Shaping a nanobody against a cupin domain

A binding site made mostly of loops poses a chemical problem: small side chains and exposed backbone lie among hydrophobic and charged groups, and a binder has to cover the nonpolar surface without stranding polar groups away from water. The site here belonged to a cupin type-2 domain-containing protein from Pseudomonadota, of which the sequence shown may be one domain. The binder was a 117-residue nanobody. All structures and binding effects below were predicted by computation, and none was measured.

Target sequence: MPFFKLDEIPGAVVAPGHSTAYGPTITGDELEIGWYTEPKGTGAKAHHHKSEQMMLVVSGRLRMRIADETREIGPGEVALILSDQEHEQIALEEGTRFVSFKTSTGQVPDGE

Starting nanobody: QVQLVESGGGLVQSGDSLRLSCTASGRTIEYMTLGWYRQAPGKRRELVADINPIGITNYADSVKGRFTISRDNTKDTVYLQMNSLKPEDTAVYYCNAYSFEASEDYWGKGTQVTVSS

Predicted starting complex, target first:
Amino acid sequence: MPFFKLDEIPGAVVAPGHSTAYGPTITGDELEIGWYTEPKGTGAKAHHHKSEQMMLVVSGRLRMRIADETREIGPGEVALILSDQEHEQIALEEGTRFVSFKTSTGQVPDGE
Amino acid sequence: QVQLVESGGGLVQSGDSLRLSCTASGRTIEYMTLGWYRQAPGKRRELVADINPIGITNYADSVKGRFTISRDNTKDTVYLQMNSLKPEDTAVYYCNAYSFEASEDYWGKGTQVTVSS
């Protein structure tokens, strides 16, 4: 069945060990979508991966560093993270939620 | 800046328990990932356990089922309960705190745990 309700999918911590983001993920053959909450004052440690990623903030506010650039992004704003770009983030507000899109490379391990 | 002070190490016998404590000063630890690492002579420092700001824990395979990490944010303290200790657990144990805000790790000076057979 190709139709999903994200609020009905059980969530999990996305990358235990370096991230506090949690929520459901749907993985297709080429693409992955995540619907994540980031608790205020927490985020993801600096890391990199082969998968290209876009992050769309839906509510709240993230501070993102991608390579040498740091920006705060809020609702309706997007961060593009190219393959192997180092990035890190922190949620600045309670209720920070974002959609994460990644290429679903399956066989390429997430970064170190 | 955060200062971390470990306590509770010592010399014990195989099968004994110890509880390590680490208290932070300078900043509240509420939004930090807290952890315990250990280093035995001639070996590299390895993760023993960590606990993130929302309470999710992670353990090295060698300590699962024997060690428990916990945190008390009201006391700015992280604990490591170590049960069923083995001689292989002998090491200096280091407290770690990671700040997402500063993108920095802070380290304690370590406390020695020695388990005799």
């Amino acid at each position: 069945m190709p139709f999903f309700k994200l609020d009905e999918i059980p969530g999990a911590v996305v990358a235990p060990g370096h991230s506090t983001a949690y929520g459901p993920t749907i993985t297709g053959d080429e693409l992955e979508i995540g619907w994540y909450t980031e608790p205020k004052g927490t985020g993801a440690k600096a890391h990199h991966h082969k998968s290209e990623q876009m992050m769309l903030v839906v509510s709240g506010r993230l501070r993102m560093r991608i390579a040498d650039e740091t920006r705060e992004i809020g609702p309706g704003e997007v961060a593009l993270i190219l393959s192997d770009q180092e990035h890190e983030q922190i949620a600045l507000e309670e209720g920070t939620r974002f959609v994460s899109f990644k290429t679903s490379t399956g066989q390429v391990p997430d970064g170190e | 800046q955060v200062q971390l002070v470990e306590s509770g190490g010592g010399l014990v016998q195989s099968g004994d328990s110890l509880r390590l404590s680490c208290t932070a000063s300078g900043r509240t630890i509420e939004y930090m990932t807290l952890g315990w690492y250990r280093q035995a002579p001639g070996k590299r420092r390895e993760l023993v356990a960590d606990i993130n700001p929302i309470g999710i824990t992670n353990y090295a395979d060698s300590v699962k089922g024997r060690f428990t990490i916990s945190r008390d944010n009201t006391k700015d303290t992280v604990y490591l309960q170590m049960n069923s200790l083995k001689p292989e657990d002998t090491a200096v144990y280091y407290c770690n705190a990671y700040s997402f805000e500063a993108s920095e790790d802070y380290w304690g000076k370590g406390t020695q745990v020695t388990v005799s057979s």

Residues are numbered sequentially along each chain, with no antibody numbering scheme. Each step made one or more mutations in the template, the best design up to that point, and was compared with it.

Step 1. N58V, in CDR2, left predicted affinity about the same. The binder's Asn58 had no steady contact, whereas valine rested against the target's Pro16. A small hydrocarbon side chain suits a proline ring, but this contact alone brought no clear gain, and the starting design remained the template.

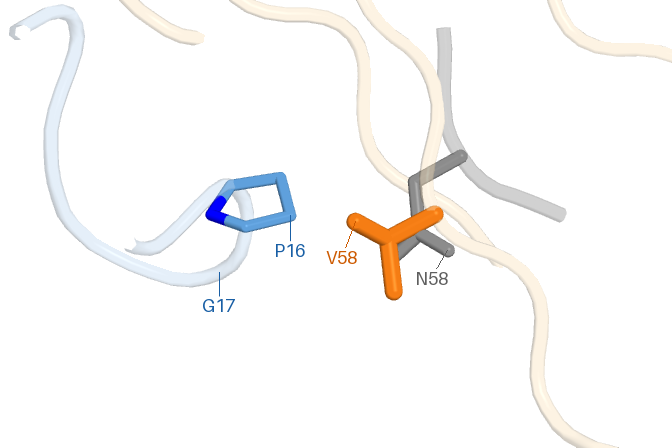
N58V near the target's Pro16 and Gly17, with the old side chain gray, the new one orange and target residues blue. Throughout, dashed lines are the polar contacts of just the one model drawn; the text goes by what most predictions agree on, which may be fewer bonds.

Step 2. T33L, in CDR1, made little difference to predicted binding. Threonine had no lasting contact, and leucine only grazed the target's Gly17 and Lys45. The binder's Asn58 also reached target Pro16, and its Asp105 formed a salt bridge with Lys45. The mutation was not kept.

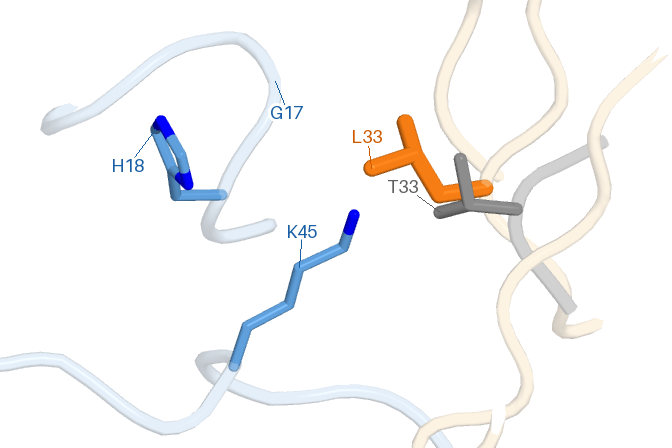
T33L with the target's Gly17, His18 and Lys45.

Step 3. T33L/I54V/N58V was predicted to strengthen binding and became the template. Leu33 now lay against the target's Thr20, Val54 kept the contact with target Pro39, and Val58 covered target Val13 and Pro16. The binder's Leu47 joined it on Pro16, Asp50 hydrogen-bonded to the backbone of target Gly17, and Ile56 moved from Val13 to target Tyr22. Binder Tyr31 loosened from target Lys40, and Glu101 lost a backbone hydrogen bond to target Arg63. The shorter residue at 54 may have let the nonpolar side chains settle together, but I54V was never tested alone, so the credit belonged to the combination.

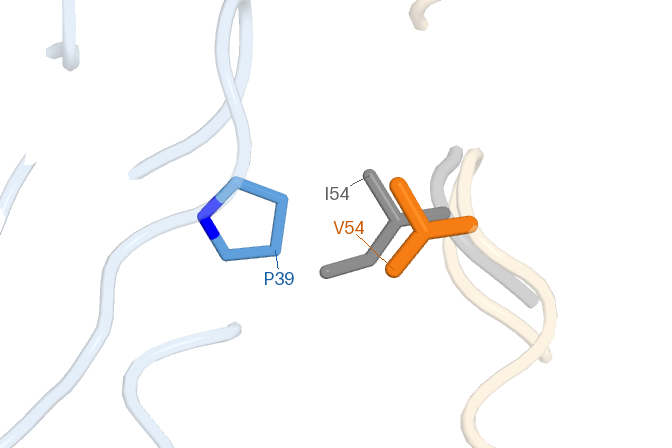
I54V beside the target's Pro39, with the old binder laid onto the new pose.

Step 4. V54I/I56D/F100E was predicted to weaken binding severely, and the complex could not be modelled reliably. In the template, the binder's Phe100 in CDR3 spanned the target's Thr20, Thr42, Gly43, Ala44 and Ile90, while Ile56 leaned on target Tyr22. Acids at these positions would plausibly lose hydration with little in return, though their separate effects were unknown. The template stayed.

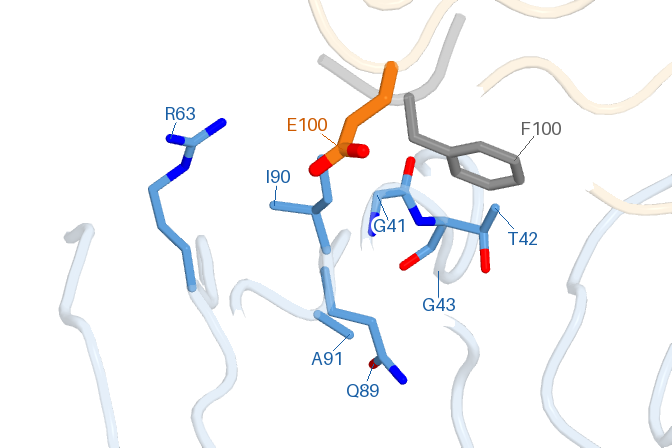
F100E with the target's Gly41, Thr42, Gly43, Arg63, Gln89, Ile90 and Ala91, the variant laid onto the earlier design's pose.

Step 5. With V58M, predicted affinity decreased, so valine was retained. Methionine still touched the target's Pro16 but missed Val13. The binder also lost the contacts of Leu33 with target Thr20, Leu47 with Pro16 and Asp105 with Lys45, while Tyr31 regained target Lys40. The longer, flexible side chain probably fitted this patch less snugly than compact valine.

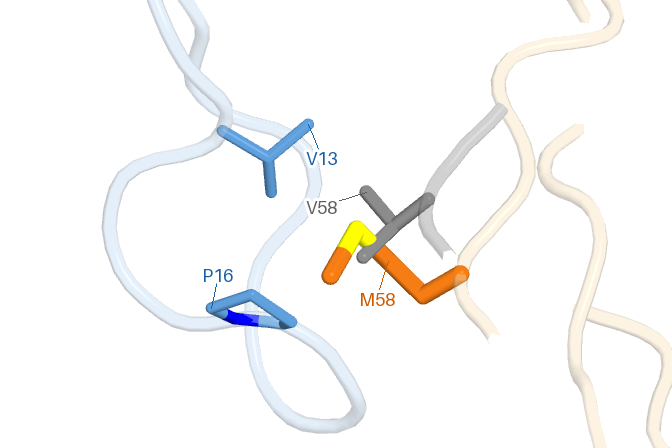
V58M next to the target's Val13 and Pro16.

Step 6. D50L had no clear effect on predicted binding and was not adopted. Leucine traded the hydrogen bond to the target's Gly17 backbone for nonpolar contact with the same residue. The binder's Leu33 and Leu47 lost their contacts, Ile56 shifted from target Tyr22 to Val13, and Tyr31 and Pro53 gained contacts with target Thr42 and Thr20, respectively. Gains and losses apparently balanced, suggesting that the hydrogen bond was replaceable.

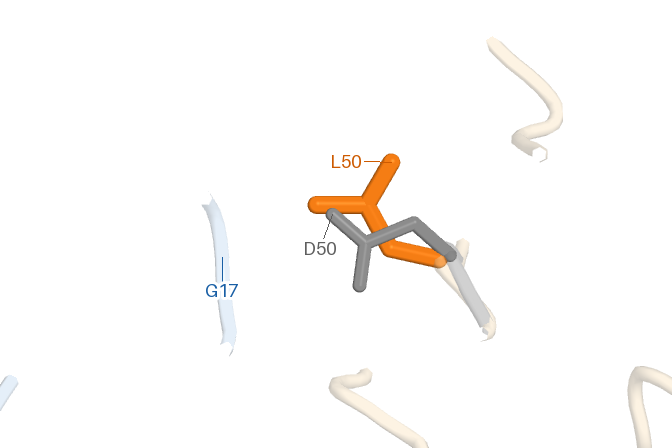
D50L at the target's Gly17, with the old binder laid onto the new pose.

Step 7. Y31F/F100V/S103N was predicted to impair binding greatly, leaving no dependable model of the complex and the template unchanged. The binder's Tyr31 had only brushed the target, but Phe100 had made broad contact and Ser103 had hydrogen-bonded to target Glu88. Valine is hydrophobic yet covers much less surface than a phenyl ring, which was one possible cause among these mutations.

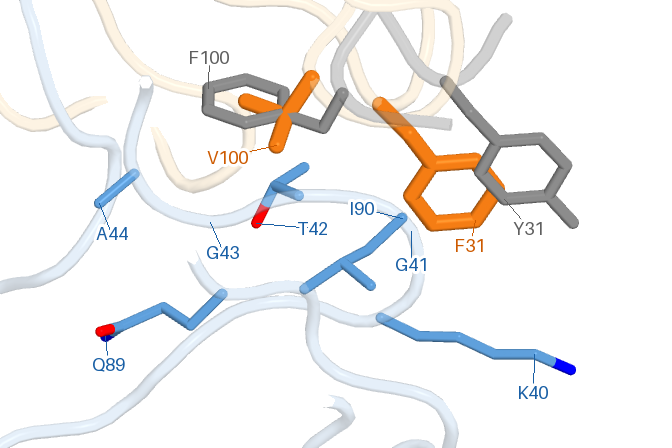
F100V and Y31F with the target's Lys40, Gly41, Thr42, Gly43, Ala44, Gln89 and Ile90.

Step 8. S99D increased predicted affinity and was carried forward. Neither serine nor aspartate at this CDR3 position touched the target consistently, and the salt bridge from binder Asp105 to target Lys45 disappeared. The contacts did not explain the gain, although an effect on loop shape or overall charge was conceivable.

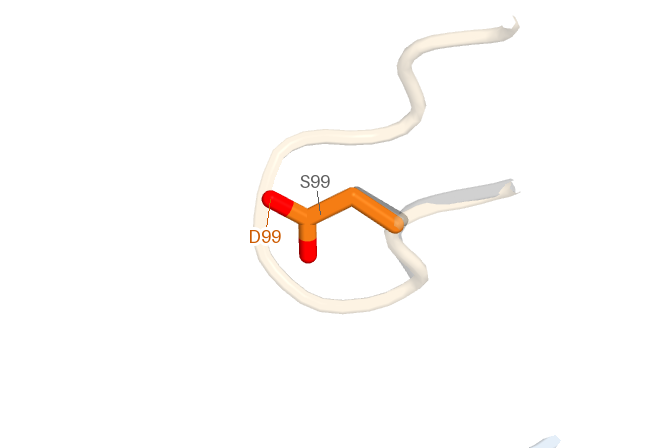
S99D, with no target residue close enough to be drawn.

Step 9. S103Q was predicted to weaken binding, and serine stayed. Glutamine lay against the target's Glu88 without the hydrogen bond that serine had made, and a new contact between binder Leu33 and target Gly17 did not compensate. An amide can donate hydrogen bonds, but this one was probably too far out along its side chain to replace the hydroxyl.

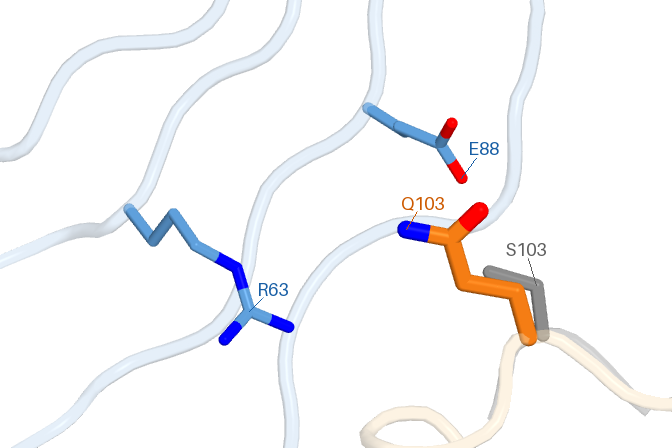
S103Q near the target's Arg63 and Glu88.

Step 10. L33I/V58D/F100R sharply lowered predicted affinity and was discarded, with no trustworthy bound arrangement emerging. The mutations put charges where the binder's Val58 had covered target Val13 and Pro16 and where Phe100 had lain, and changed the branching of the side chain facing target Thr20. As in step 4, charge on largely nonpolar contacts was a likely, though unisolated, cause.

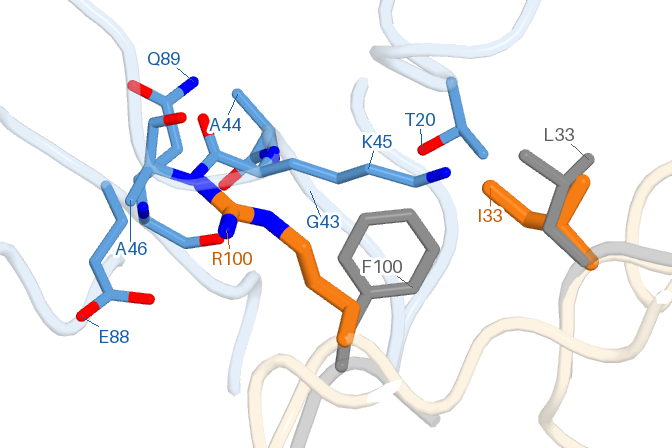
F100R and L33I with the target's Thr20, Gly43, Ala44, Lys45, Ala46, Glu88 and Gln89, the variant laid onto the earlier design's pose.

Step 11. Y98D was predicted to impair binding, so the template kept tyrosine. The ring had rested against the target's Lys45, and aspartate formed a salt bridge with it instead. The binder's Tyr31, Asn52 and Phe100 gained contacts, but Leu47 left target Pro16, and the hydrogen bonds from Asp50 to target Gly17 and Ser103 to target Glu88 were lost. The ion pair seemed to come at the expense of the wider fit.

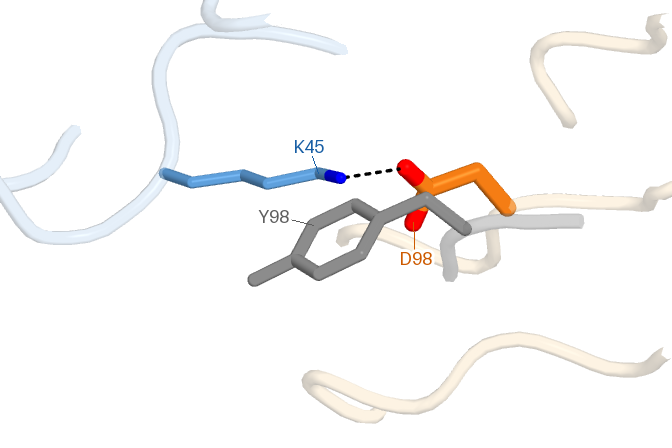
Y98D beside the target's Lys45.

Step 12. Under N52L/V54I/Y98T, predicted affinity held roughly steady, and the template was unchanged. Leu52 kept the contact with the target's Thr20, and Ile54 reached target Tyr22 as well as Pro39. Thr98 both touched and hydrogen-bonded to target Lys45, which also regained its salt bridge with binder Asp105. An aromatic ring at 98 was therefore dispensable, at least alongside these other mutations.

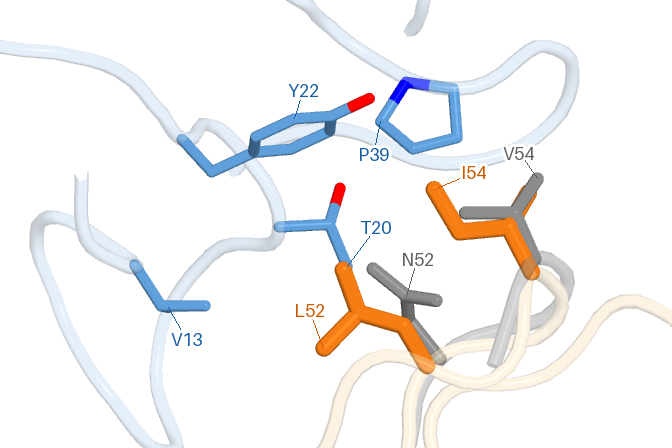
N52L and V54I with the target's Val13, Thr20, Tyr22 and Pro39.

Step 13. P53L/V54I/I56Q reduced predicted affinity and was set aside. Leu53 added the target's Pro39 to the existing Thr42 contact, but Ile54 now only skimmed Pro39. Gln56 stayed against target Tyr22, and binder Asp105 paired with target Lys45. Losing proline's rigidity or placing a polar amide on an aromatic ring could each have contributed.

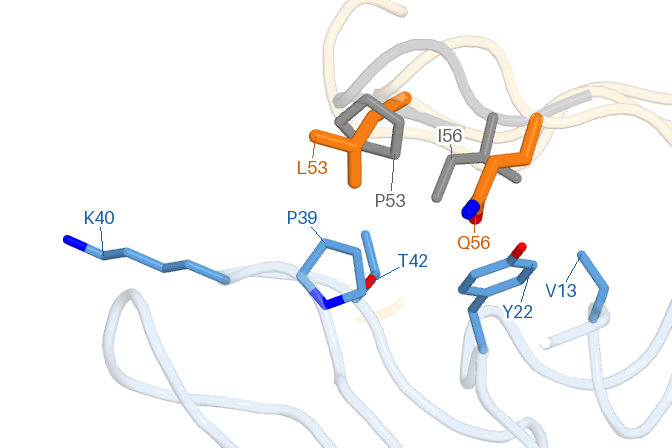
P53L and I56Q with the target's Val13, Tyr22, Pro39, Lys40 and Thr42.

Step 14. L33G/V58L/E101D was predicted to weaken binding drastically; the binder could not be placed with any certainty, and the template stood. Glycine removed the side chain that met the target's Thr20, and leucine added bulk at Val13 and Pro16. The binder's Glu101 had formed a salt bridge with target Arg63 while lying along Ile90, and the shorter aspartate might not manage both. These explanations could not be separated.

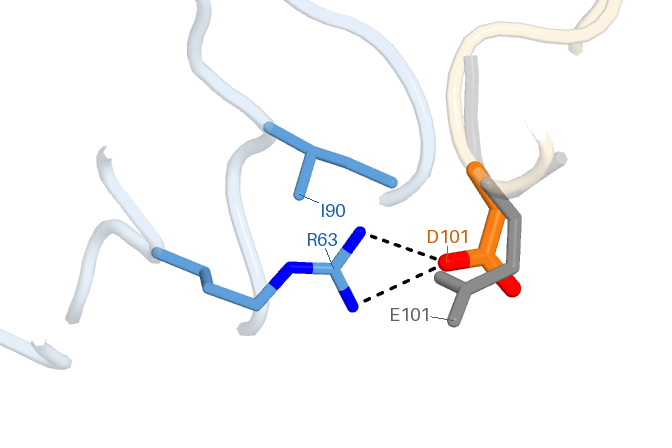
E101D with the target's Arg63 and Ile90.

Step 15. N52P was predicted to improve binding and entered the template. Proline touched the target's Thr20 more lightly than asparagine had, while binder Ile56 added target Val13 to its Tyr22 contact. Next to the binder's Pro53, another proline may have held CDR2 in a favorable shape, which the more flexible leucine in step 12 would not have done.

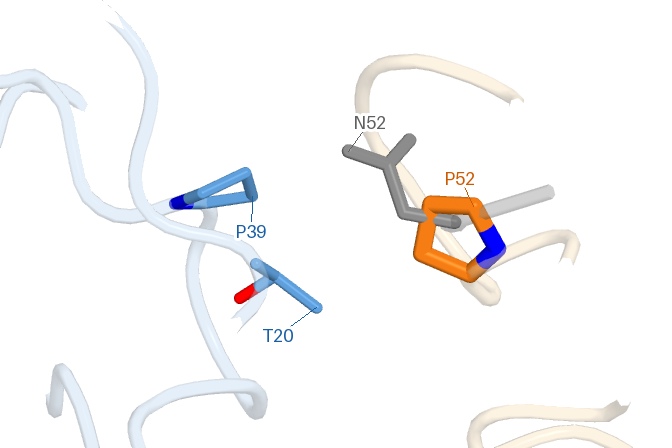
N52P near the target's Thr20 and Pro39.

Step 16. S103Y lowered predicted affinity and was not kept. Tyrosine hydrogen-bonded to the target's Arg63 and lay against Glu88, but serine's hydrogen bond to Glu88 was gone. Together with step 9, this suggested that a short donor suited the position better than a larger polar side chain.

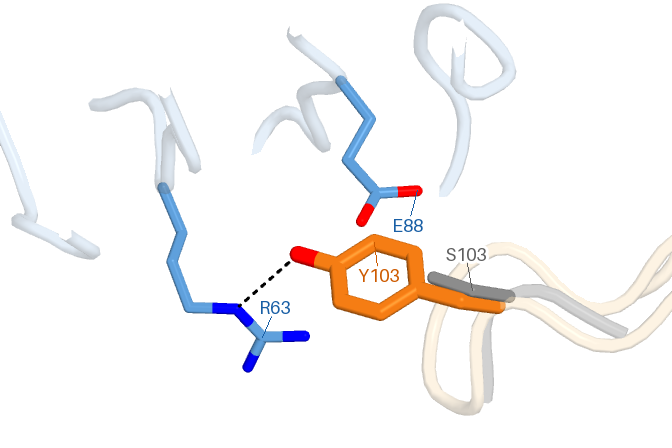
S103Y with the target's Arg63 and Glu88.

Step 17. Y98P was predicted to impair binding severely, leaving the template as it was. Proline still touched the target's Lys45, but binder Phe100 lost target Thr20. The binder's Tyr31 gained contact with target Lys40 and a hydrogen bond to target Glu94, and Pro53 reached target Pro39. Proline lacks a backbone NH and restricts the chain, so it may have distorted the base of CDR3.

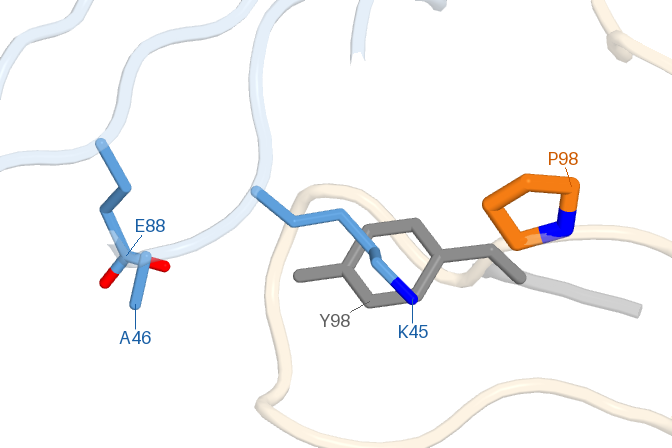
Y98P with the target's Lys45, Ala46 and Glu88.

Step 18. With D50L/Y98L/F100L, predicted affinity fell steeply and no credible complex was obtained, so the template was retained. D50L alone had been neutral in an earlier template, which pointed toward the CDR3 mutations. Leucines there may have covered the target's Lys45 and the surface around Gly43 less well than the rings, but neither was tested singly.

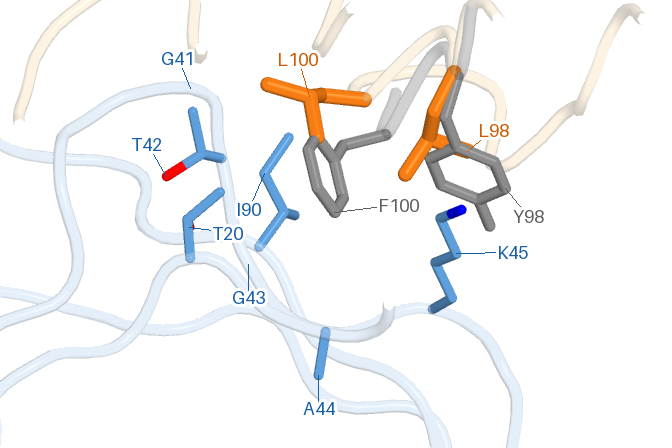
F100L and Y98L with the target's Thr20, Gly41, Thr42, Gly43, Ala44, Lys45 and Ile90, the variant laid onto the earlier design's pose.

The best design was the template from step 15, carrying T33L/N52P/I54V/N58V/S99D. It was predicted to bind far more strongly than the starting nanobody, and its interface was modelled with confidence.

Final sequence: QVQLVESGGGLVQSGDSLRLSCTASGRTIEYMLLGWYRQAPGKRRELVADIPPVGITVYADSVKGRFTISRDNTKDTVYLQMNSLKPEDTAVYYCNAYDFEASEDYWGKGTQVTVSS

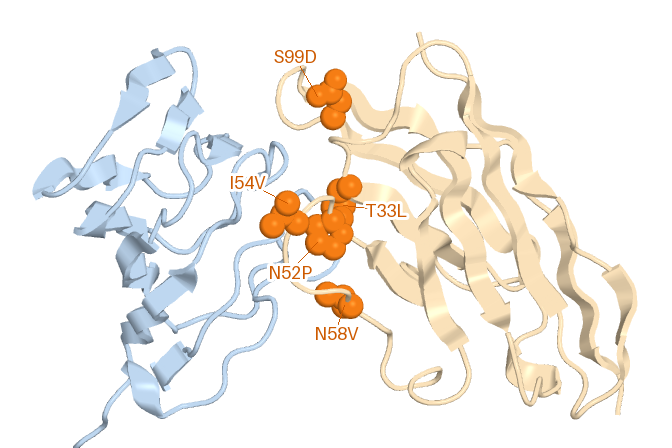
The whole final complex, with the target pale blue, the binder pale orange and side chains that differ from the start as orange spheres.

The predictions favored a binder with two main contact regions. In CDR3, Phe100 covered the target's Thr20, Thr42, Gly43, Ala44 and Ile90. Every variant that replaced it lost a reliable pose, although each also carried other mutations. Nearby, the favored residues were the long acid Glu101 at target Arg63 and Ile90, the small donor Ser103 at target Glu88, and Tyr98 against target Lys45, where threonine was tolerated in combination.

The other region favored closely fitted nonpolar side chains: binder Val58 on target Val13 and Pro16, Ile56 on Val13 and Tyr22, Val54 on Pro39, Pro53 on Thr42, Leu33 on Thr20 and framework Leu47 on Pro16. The binder's Tyr37 and Asp50 hydrogen-bonded to the target's Gly17 backbone, though leucine was tolerated at 50. Pro52 and Asp99 improved predicted binding with little or no direct contact.

The predictions argued against methionine at binder position 58, larger side chains at 103, and aspartate or proline at 98. Less directly, they disfavored charge at 56, 58 and 100 and smaller aliphatic residues at 100. Throughout, a new salt bridge or hydrogen bond was a poor guide to predicted affinity unless the surrounding fit was preserved.